User: What chemical problem does this site pose for a nanobody?

Model: The target, an ABM domain-containing protein from Alphaproteobacteria, presents strands and loops where acidic side chains lie among aromatic and aliphatic ones. A binder has to cover the greasy parts without leaving nearby charges buried and unpaired. All structures and binding verdicts here come from computation, not from experiment.

User: Here are the sequences, numbered sequentially along each chain rather than by an antibody scheme.

Target: MIVRTWMAYAKPDNARAYRDHLTAHVIPKLQKLHGFEGLELCSAQRGDLVELLVISRWESMDAVKAFAGPKPERAVVEPGAQAVLEEFDDVVFHYEVALDAPGA

Starting nanobody: EVQLVESGGGVVQPGGSLRLSCAASGSILIIYKAAWYRQAPGKQRELVALINAAGNTFSADSVKGRFTISRVNAKDTVYLQMNSLRPEDTALYYCYMFVFIGPSAYKYWGQGTLVTVSS

Co-folded model of the target and the binder:
């Protein structure tokens, strides 16, 4: 299992707009992809901005490449998302899950 | 007014090393994200290395294992350590910073520092 992480920054109203965009348009498309295992959107207040951390989970790097293309470390940022973000990372970071301990 | 001051460029032989510095001056700030870009003659500007707010670093495939970005917020400075330099690394290198000054966020670009790798 591969964890894919991406960071971005938005004004508070636009952070809500980004969440709504993910929910309405992006997540349904991802759920149709083979090997997509889920997504979490995390946030933290940073001054006047909200820092957003998107964590997606994938069966394999092959599944990630089928979504993101042959250079999977490059971020895939739709124009609609770019319109509501003050700043975003051009790259993403991938991790292989080495330990997955469930809660009690 | 914040200014990015780039230094450390110059002429070096293949296999040599350079350390680029990019210092922010003019205000008390916190560097959240920084990157180095380069532009060779006749080519588009490309991302060379990036450090994000979490401290994760990226280096482009063309420079992976040779170039390393670092950030020292106590000095308002970002570095690019460039090892095993090749003629293909010849370019104008630009520093980019995404910073906070108090609650407000700002984006700054350096003017560029020239690196020439030639025998």
């Amino acid at each position: 299992m591969i964890v894919r992480t991406w960071m971005a920054y938005a004004k508070p109203d636009n952070a809500r707009a980004y969440r709504d965009h993910l929910t309405a348009h992006v997540i349904p498309k991802l759920q149709k992809l083979h090997g997509f295992e889920g997504l979490e959107l995390c946030s933290a207040q940073r001054g006047d901005l909200v820092e957003l951390l998107v964590i997606s989970r994938w069966e394999s790097m092959d599944a990630v490449k089928a979504f993101a293309g042959p250079k999977p470390e490059r971020a895939v940022v739709e124009p609609g998302a770019q319109a509501v973000l003050e700043e975003f990372d051009d790259v993403v970071f991938h991790y292989e899950v080495a330990l997955d301990a469930p809660g009690a | 007014e914040v200014q990015l001051v780039e230094s450390g460029g110059g002429v070096v032989q293949p296999g040599g090393s350079l350390r680029l510095s990019c210092a922010a001056s003019g205000s008390i700030l916190i560097i959240y994200k920084a990157a180095w870009y380069r532009q060779a003659p006749g080519k588009q500007r490309e991302l060379v290395a990036l450090i994000n707010a979490a401290g994760n670093t990226f280096s482009a495939d063309s420079v992976k294992g040779r170039f390393t970005i670092s950030r020292v917020n106590a000095k308002d400075t970002v570095y690019l350590q460039m090892n095993s330099l090749r003629p293909e690394d010849t370019a104008l290198y630009y520093c980019y910073m995404f910073v906070f000054i108090g609650p407000s966020a700002y984006k700054y670009w350096g003017q560029g520092t020239l690196v020439t790798v030639s025998s």

Each mutant is compared with the parent sequence, meaning the best design so far. What does A53→P do in the binder's CDR2?

Model: The modelled interface deteriorates. A53 only grazes target M7, Y9 and E51, and proline grazes just M7 and Y9. Binder N52 also loses its hydrogen bond to target D89, so the rigid ring may disturb the loop. Alanine stays.

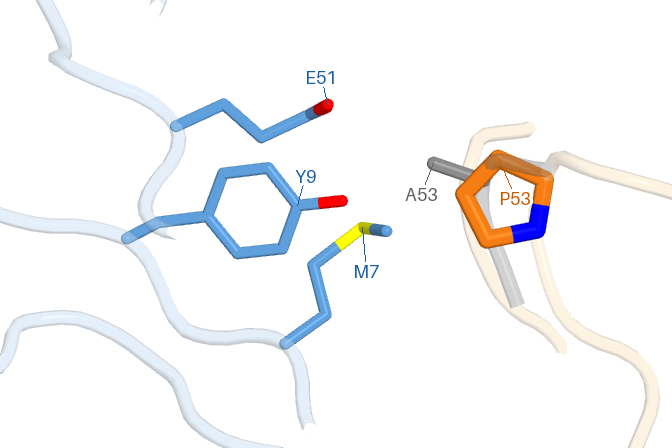
A53→P beside target M7, Y9 and E51, with the old side chain gray, the new one orange and target residues blue. These views use one predicted model apiece and draw its polar contacts as dashes; the discussion ignores those that don't recur across predictions.

User: What about F100→Y in CDR3?

Model: This mutant is predicted to bind more weakly. F100 rests against target R46 and L49, whereas tyrosine lies against G47 and D48. Binder I30 and Y32 gain contacts, but P103 loses its backbone hydrogen bond to target D48, and K33 its salt bridge to target D89. The hydroxyl may suit the original nonpolar seat poorly, so phenylalanine remains.

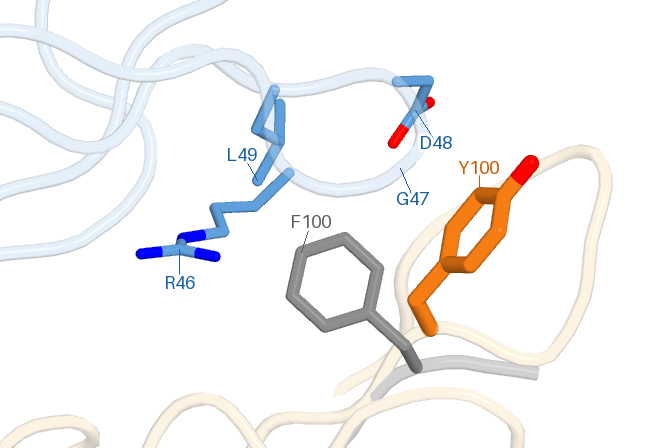
F100→Y with target R46, G47, D48 and L49.

User: And N56→R in CDR2?

Model: The calculation strongly disfavors it. Asparagine touches target F93, and arginine keeps that contact while also touching and hydrogen bonding to Y95. However, binder F58 slips off F93, and N52 loses its bond to target D89. The longer side chain seems to gain at its neighbors' expense, and it is dropped.

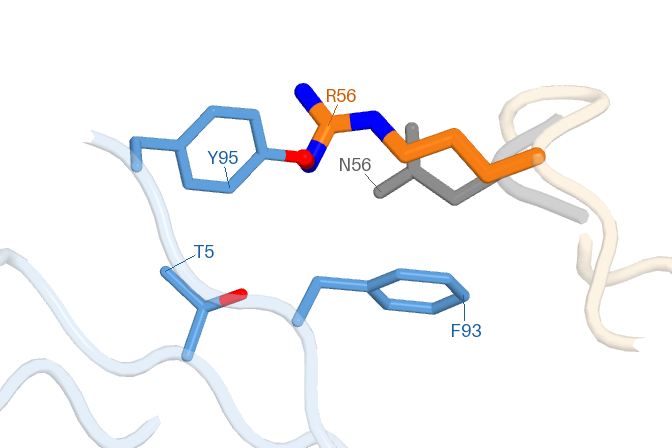
N56→R near target T5, F93 and Y95.

User: How does A105→P in CDR3 fare?

Model: It is predicted to be neutral. Both residues sit against target L49, so a compact nonpolar ring apparently fits here. Added contacts elsewhere, such as binder F98 with L49, bring no clear gain, and the parent sequence keeps alanine.

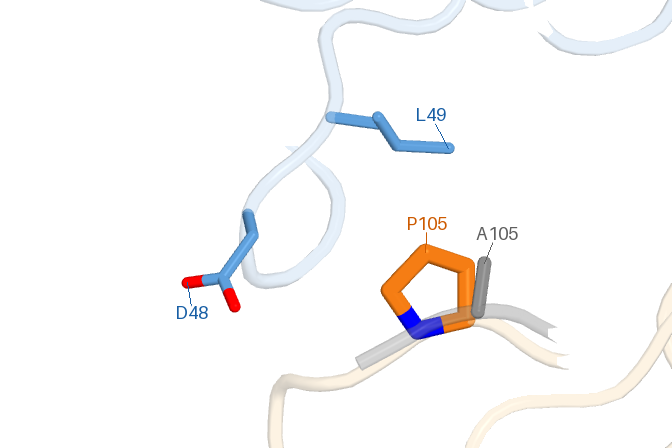
A105→P beside target D48 and L49.

User: What if K33→R, A53→G and F98→S come together?

Model: The modelled interface deteriorates sharply, and the mutant cannot be placed reliably. In the parent sequence, CDR1's K33 forms salt bridges with target E87 and D89 and hydrogen bonds to the F88 backbone. CDR3's F98 covers target Y9 and E87, while A53 makes little contact. Reshaping the cation or removing the ring could each be costly, but their effects are inseparable here. None is kept.

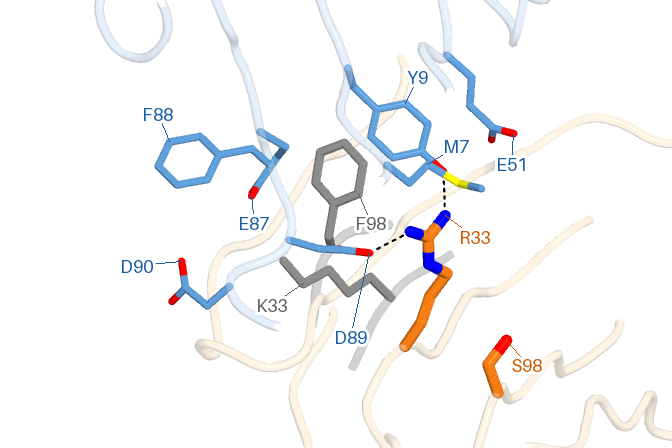
K33→R and F98→S with target residues including Y9, E87, F88 and D89.

User: How about N52→Y, P103→A and A105→I?

Model: The set is predicted to be highly deleterious and is discarded. It replaces CDR2's hydrogen bond donor to target D89, the CDR3 proline against G47 and D48, and the small residue on L49. Tyrosine and isoleucine may crowd the interface while alanine loosens the loop, but there is no trustworthy complex to check this against.

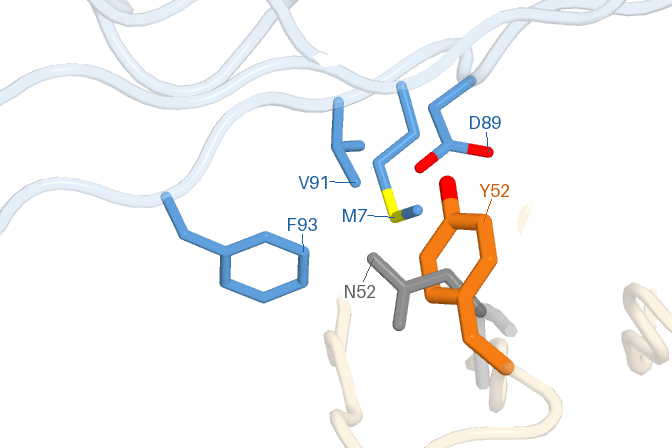
N52→Y laid onto the earlier design's pose, near target M7, D89, V91 and F93.

User: What happens with T57→V, F58→K and Y96→S?

Model: Predicted binding is much weaker, and the binding geometry is uncertain. In CDR2, T57 only brushes target F93, but F58 lies across E73, V91 and F93. CDR3's Y96 hydrogen bonds to target E87. Lysine is a poor chemical match for a largely greasy patch, and serine is probably too short to reach E87, so either could contribute. The parent sequence stands.

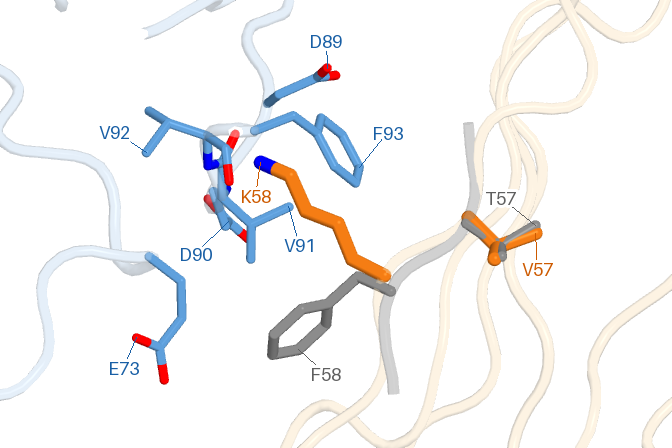
F58→K and T57→V laid onto the earlier design's pose, near target E73, V91 and F93.

User: And F58→L with F98→K and F100→D?

Model: This mutant is heavily disfavored by the calculation, which finds no dependable arrangement for it. It removes the rings covering target V91 and F93, Y9 and E87, and R46 and L49. Although lysine could in principle pair with E87 and aspartate with R46, the combined loss of nonpolar surface likely outweighs that. The phenylalanines stay.

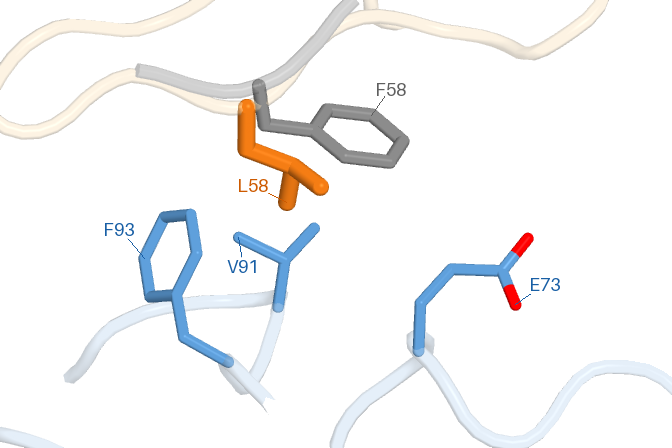
F58→L laid onto the earlier design's pose, with target E73, V91 and F93.

User: What comes of I28→T, Y32→R and F58→Y?

Model: The modelled interface improves, and this mutant becomes the parent sequence. In CDR1, neither residue at 28 makes lasting contact. Y32 leans on target Y9 and R46, whereas arginine hydrogen bonds to Y9 and forms a salt bridge with E51, while still touching the like-charged R46. Y58 preserves the ring contacts with target E73, V91 and F93. The new salt bridge is a plausible contributor, though no change is isolated. Binder N52 loses its bond to target D89 here too, so that loss alone need not be harmful.

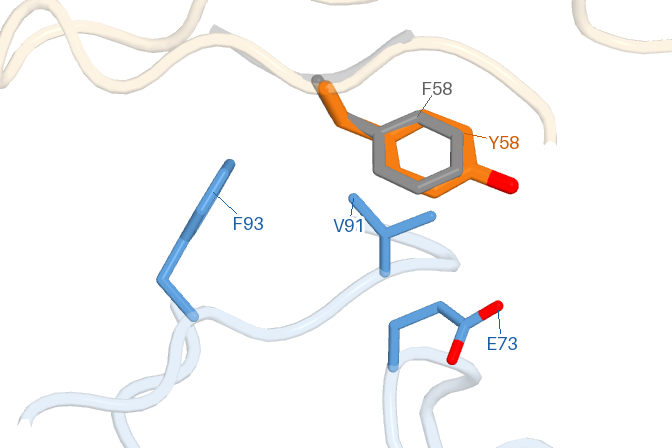
F58→Y against target E73, V91 and F93.

User: What about Y96→F, F98→I and P103→F, all in CDR3?

Model: The modelled interaction gets far weaker, with no credible docking. Phenylalanine at 96 lacks the hydroxyl that bonds to target E87, isoleucine offers no flat face to Y9, and a bulky ring replaces proline beside G47 and D48. Any of these might be responsible, and all are set aside.

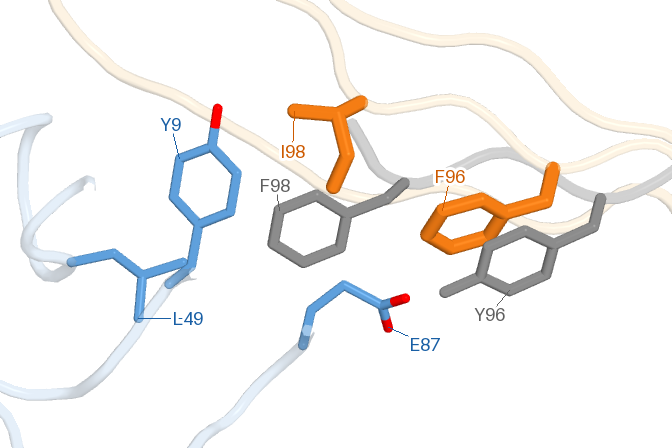
F98→I and Y96→F near target Y9, L49 and E87.

User: How do A54→H, F100→W and A105→N perform?

Model: Together they are predicted to be deleterious. In CDR2, histidine meets target M7 more fully than alanine does, and N105 adds hydrogen bonds to target D48 and the R46 backbone while still touching L49. But tryptophan leaves R46 and L49 for G47, and binder R32 loses its links to target Y9 and E51. The displaced ring echoes F100→Y and may explain part of the decline. Nothing carries forward.

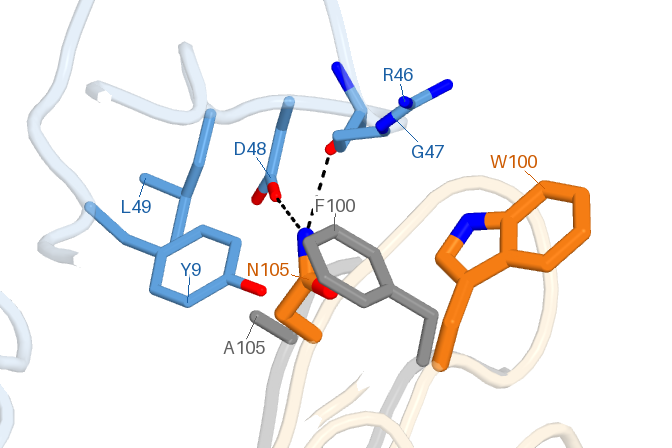
A105→N and F100→W with target Y9, R46, G47, D48 and L49.

User: What does Y58→R do alone?

Model: It is predicted to bind far more weakly, and no reliable complex emerges. Tyrosine spans target E73, V91 and F93. Arginine might pair with E73, but probably covers the hydrophobic residues poorly. This single change points to the value of a ring here, and tyrosine is retained.

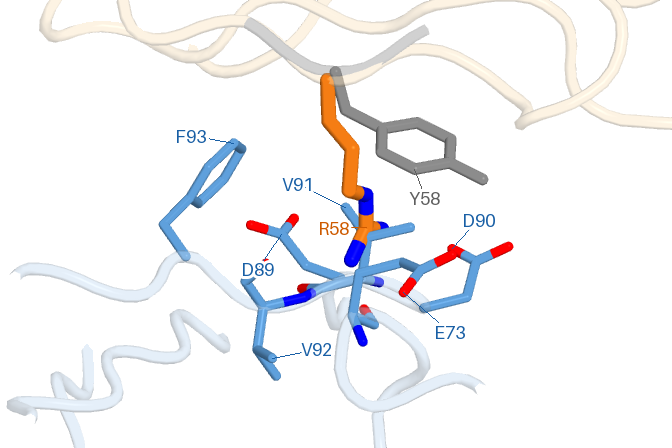
Y58→R laid onto the earlier design's pose, near target E73, V91 and F93.

User: And N56→Y?

Model: The modelled interface deteriorates greatly. In the current parent sequence, N56 touches target F93 and hydrogen bonds to Y95. Tyrosine touches both but loses the bond. Since arginine makes such a bond and also fares badly, excess size is a likelier shared cause, though the contacts do not prove it. Asparagine stays.

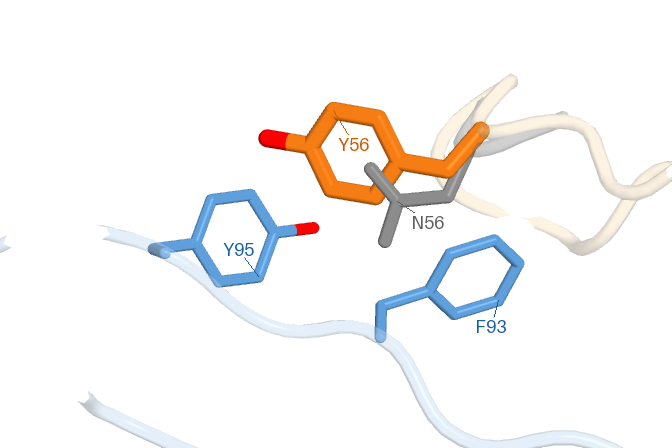
N56→Y beside target F93 and Y95.

User: What about K33→N, N56→W and T57→W?

Model: The calculation disfavors them by a wide margin and cannot settle on a binding mode. Asparagine removes the charge that pairs with target E87 and D89, while the tryptophans add bulk near F93, where N56 and T57 sit. Both lost charge and crowding are plausible causes, and the parent sequence is unchanged.

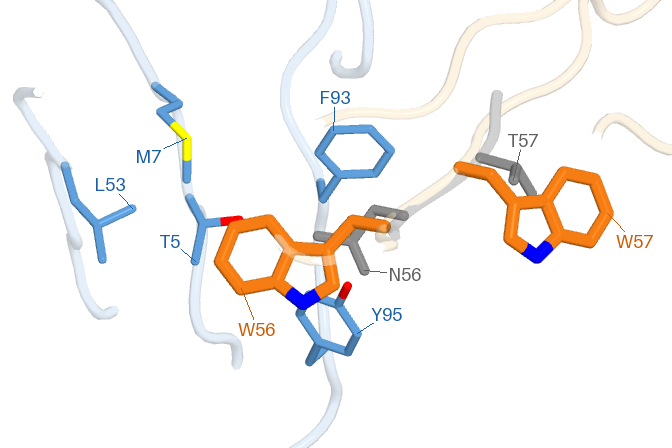
N56→W and T57→W near target residues including F93 and Y95.

User: How does A54→L turn out?

Model: It is predicted to be beneficial and is carried forward. Alanine scarcely reaches target M7, whereas leucine settles against it and binder A53 joins in. Binder R32 loses its hydrogen bond to target Y9, but burying methionine's nonpolar side chain appears to compensate. Histidine also reaches M7, but its accompanying changes prevent a direct comparison.

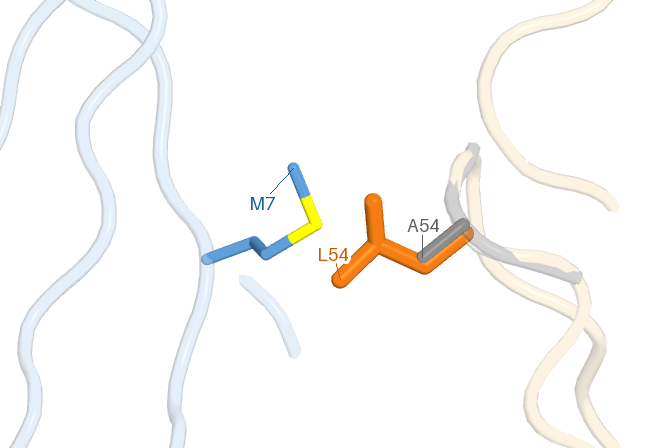
A54→L beside target M7.

User: What is the effect of L29→V, T57→E and P103→D?

Model: The modelled interaction gets stronger, so these changes are adopted. CDR1 position 29 has no persistent contact either way, and E57, like threonine, only skims target F93. D103 keeps proline's contact with target G47 and its backbone hydrogen bond to D48, despite bringing like charges together. Binder L54 additionally reaches target L53. These small differences do not clearly explain the gain, and no single change can be credited.

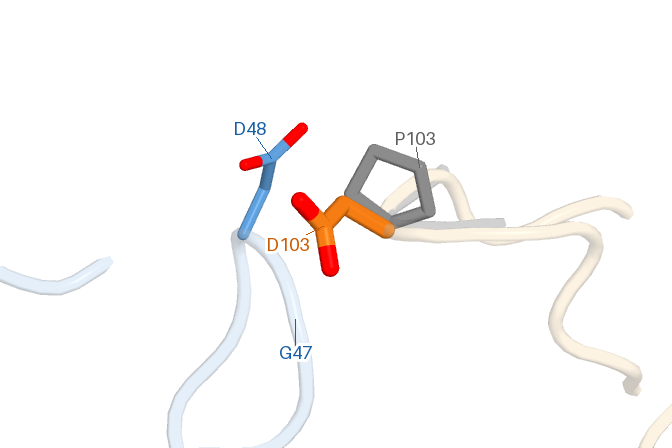
P103→D with target G47 and D48.

User: Which design is best overall?

Model: That last mutant, which is predicted to bind much more tightly than the start and has a confidently modelled interface. It carries I28→T, L29→V, Y32→R, A54→L, T57→E, F58→Y and P103→D.

Final nanobody: EVQLVESGGGVVQPGGSLRLSCAASGSTVIIRKAAWYRQAPGKQRELVALINALGNEYSADSVKGRFTISRVNAKDTVYLQMNSLRPEDTALYYCYMFVFIGDSAYKYWGQGTLVTVSS

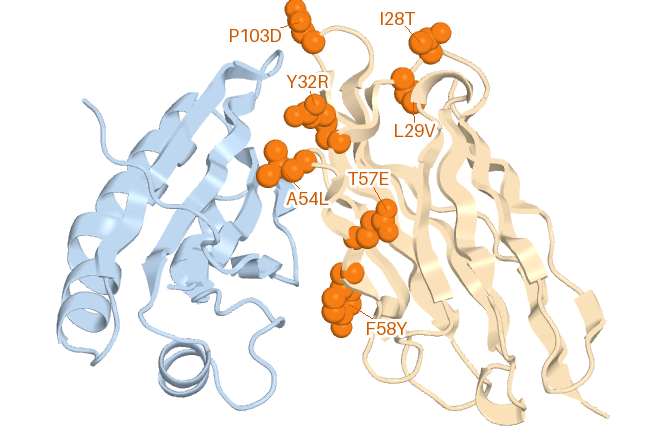
The whole final complex, with the target pale blue, the binder pale orange and side chains that differ from the start as orange spheres.

User: So what does this target want from a binder?

Model: The predictions favor nonpolar cover for its greasy patches: leucine at binder position 54 for target M7 and L53, an aromatic ring at 58 for V91 and F93, and phenylalanine at 100 for R46 and L49. The best design also retains F98 over target Y9 and E87, and a compact residue at 105 against L49.

The favored designs give the target's acids polar partners. Binder K33, Y96 and K107 converge on target E87, R32 pairs with E51, and N52 can bond to D89. Binder N56 suits target F93 and Y95, while the backbone at 103 bonds to target D48. Several of these positions are changed only in groups, and K107 not at all, so their individual importance is less certain.

On the binder, the predictions argue against proline at 53, large side chains at 56, arginine at 58, tyrosine and perhaps tryptophan at 100, and stripping several aromatic rings at once. They tend to favor new contacts that leave the existing aromatic packing in place.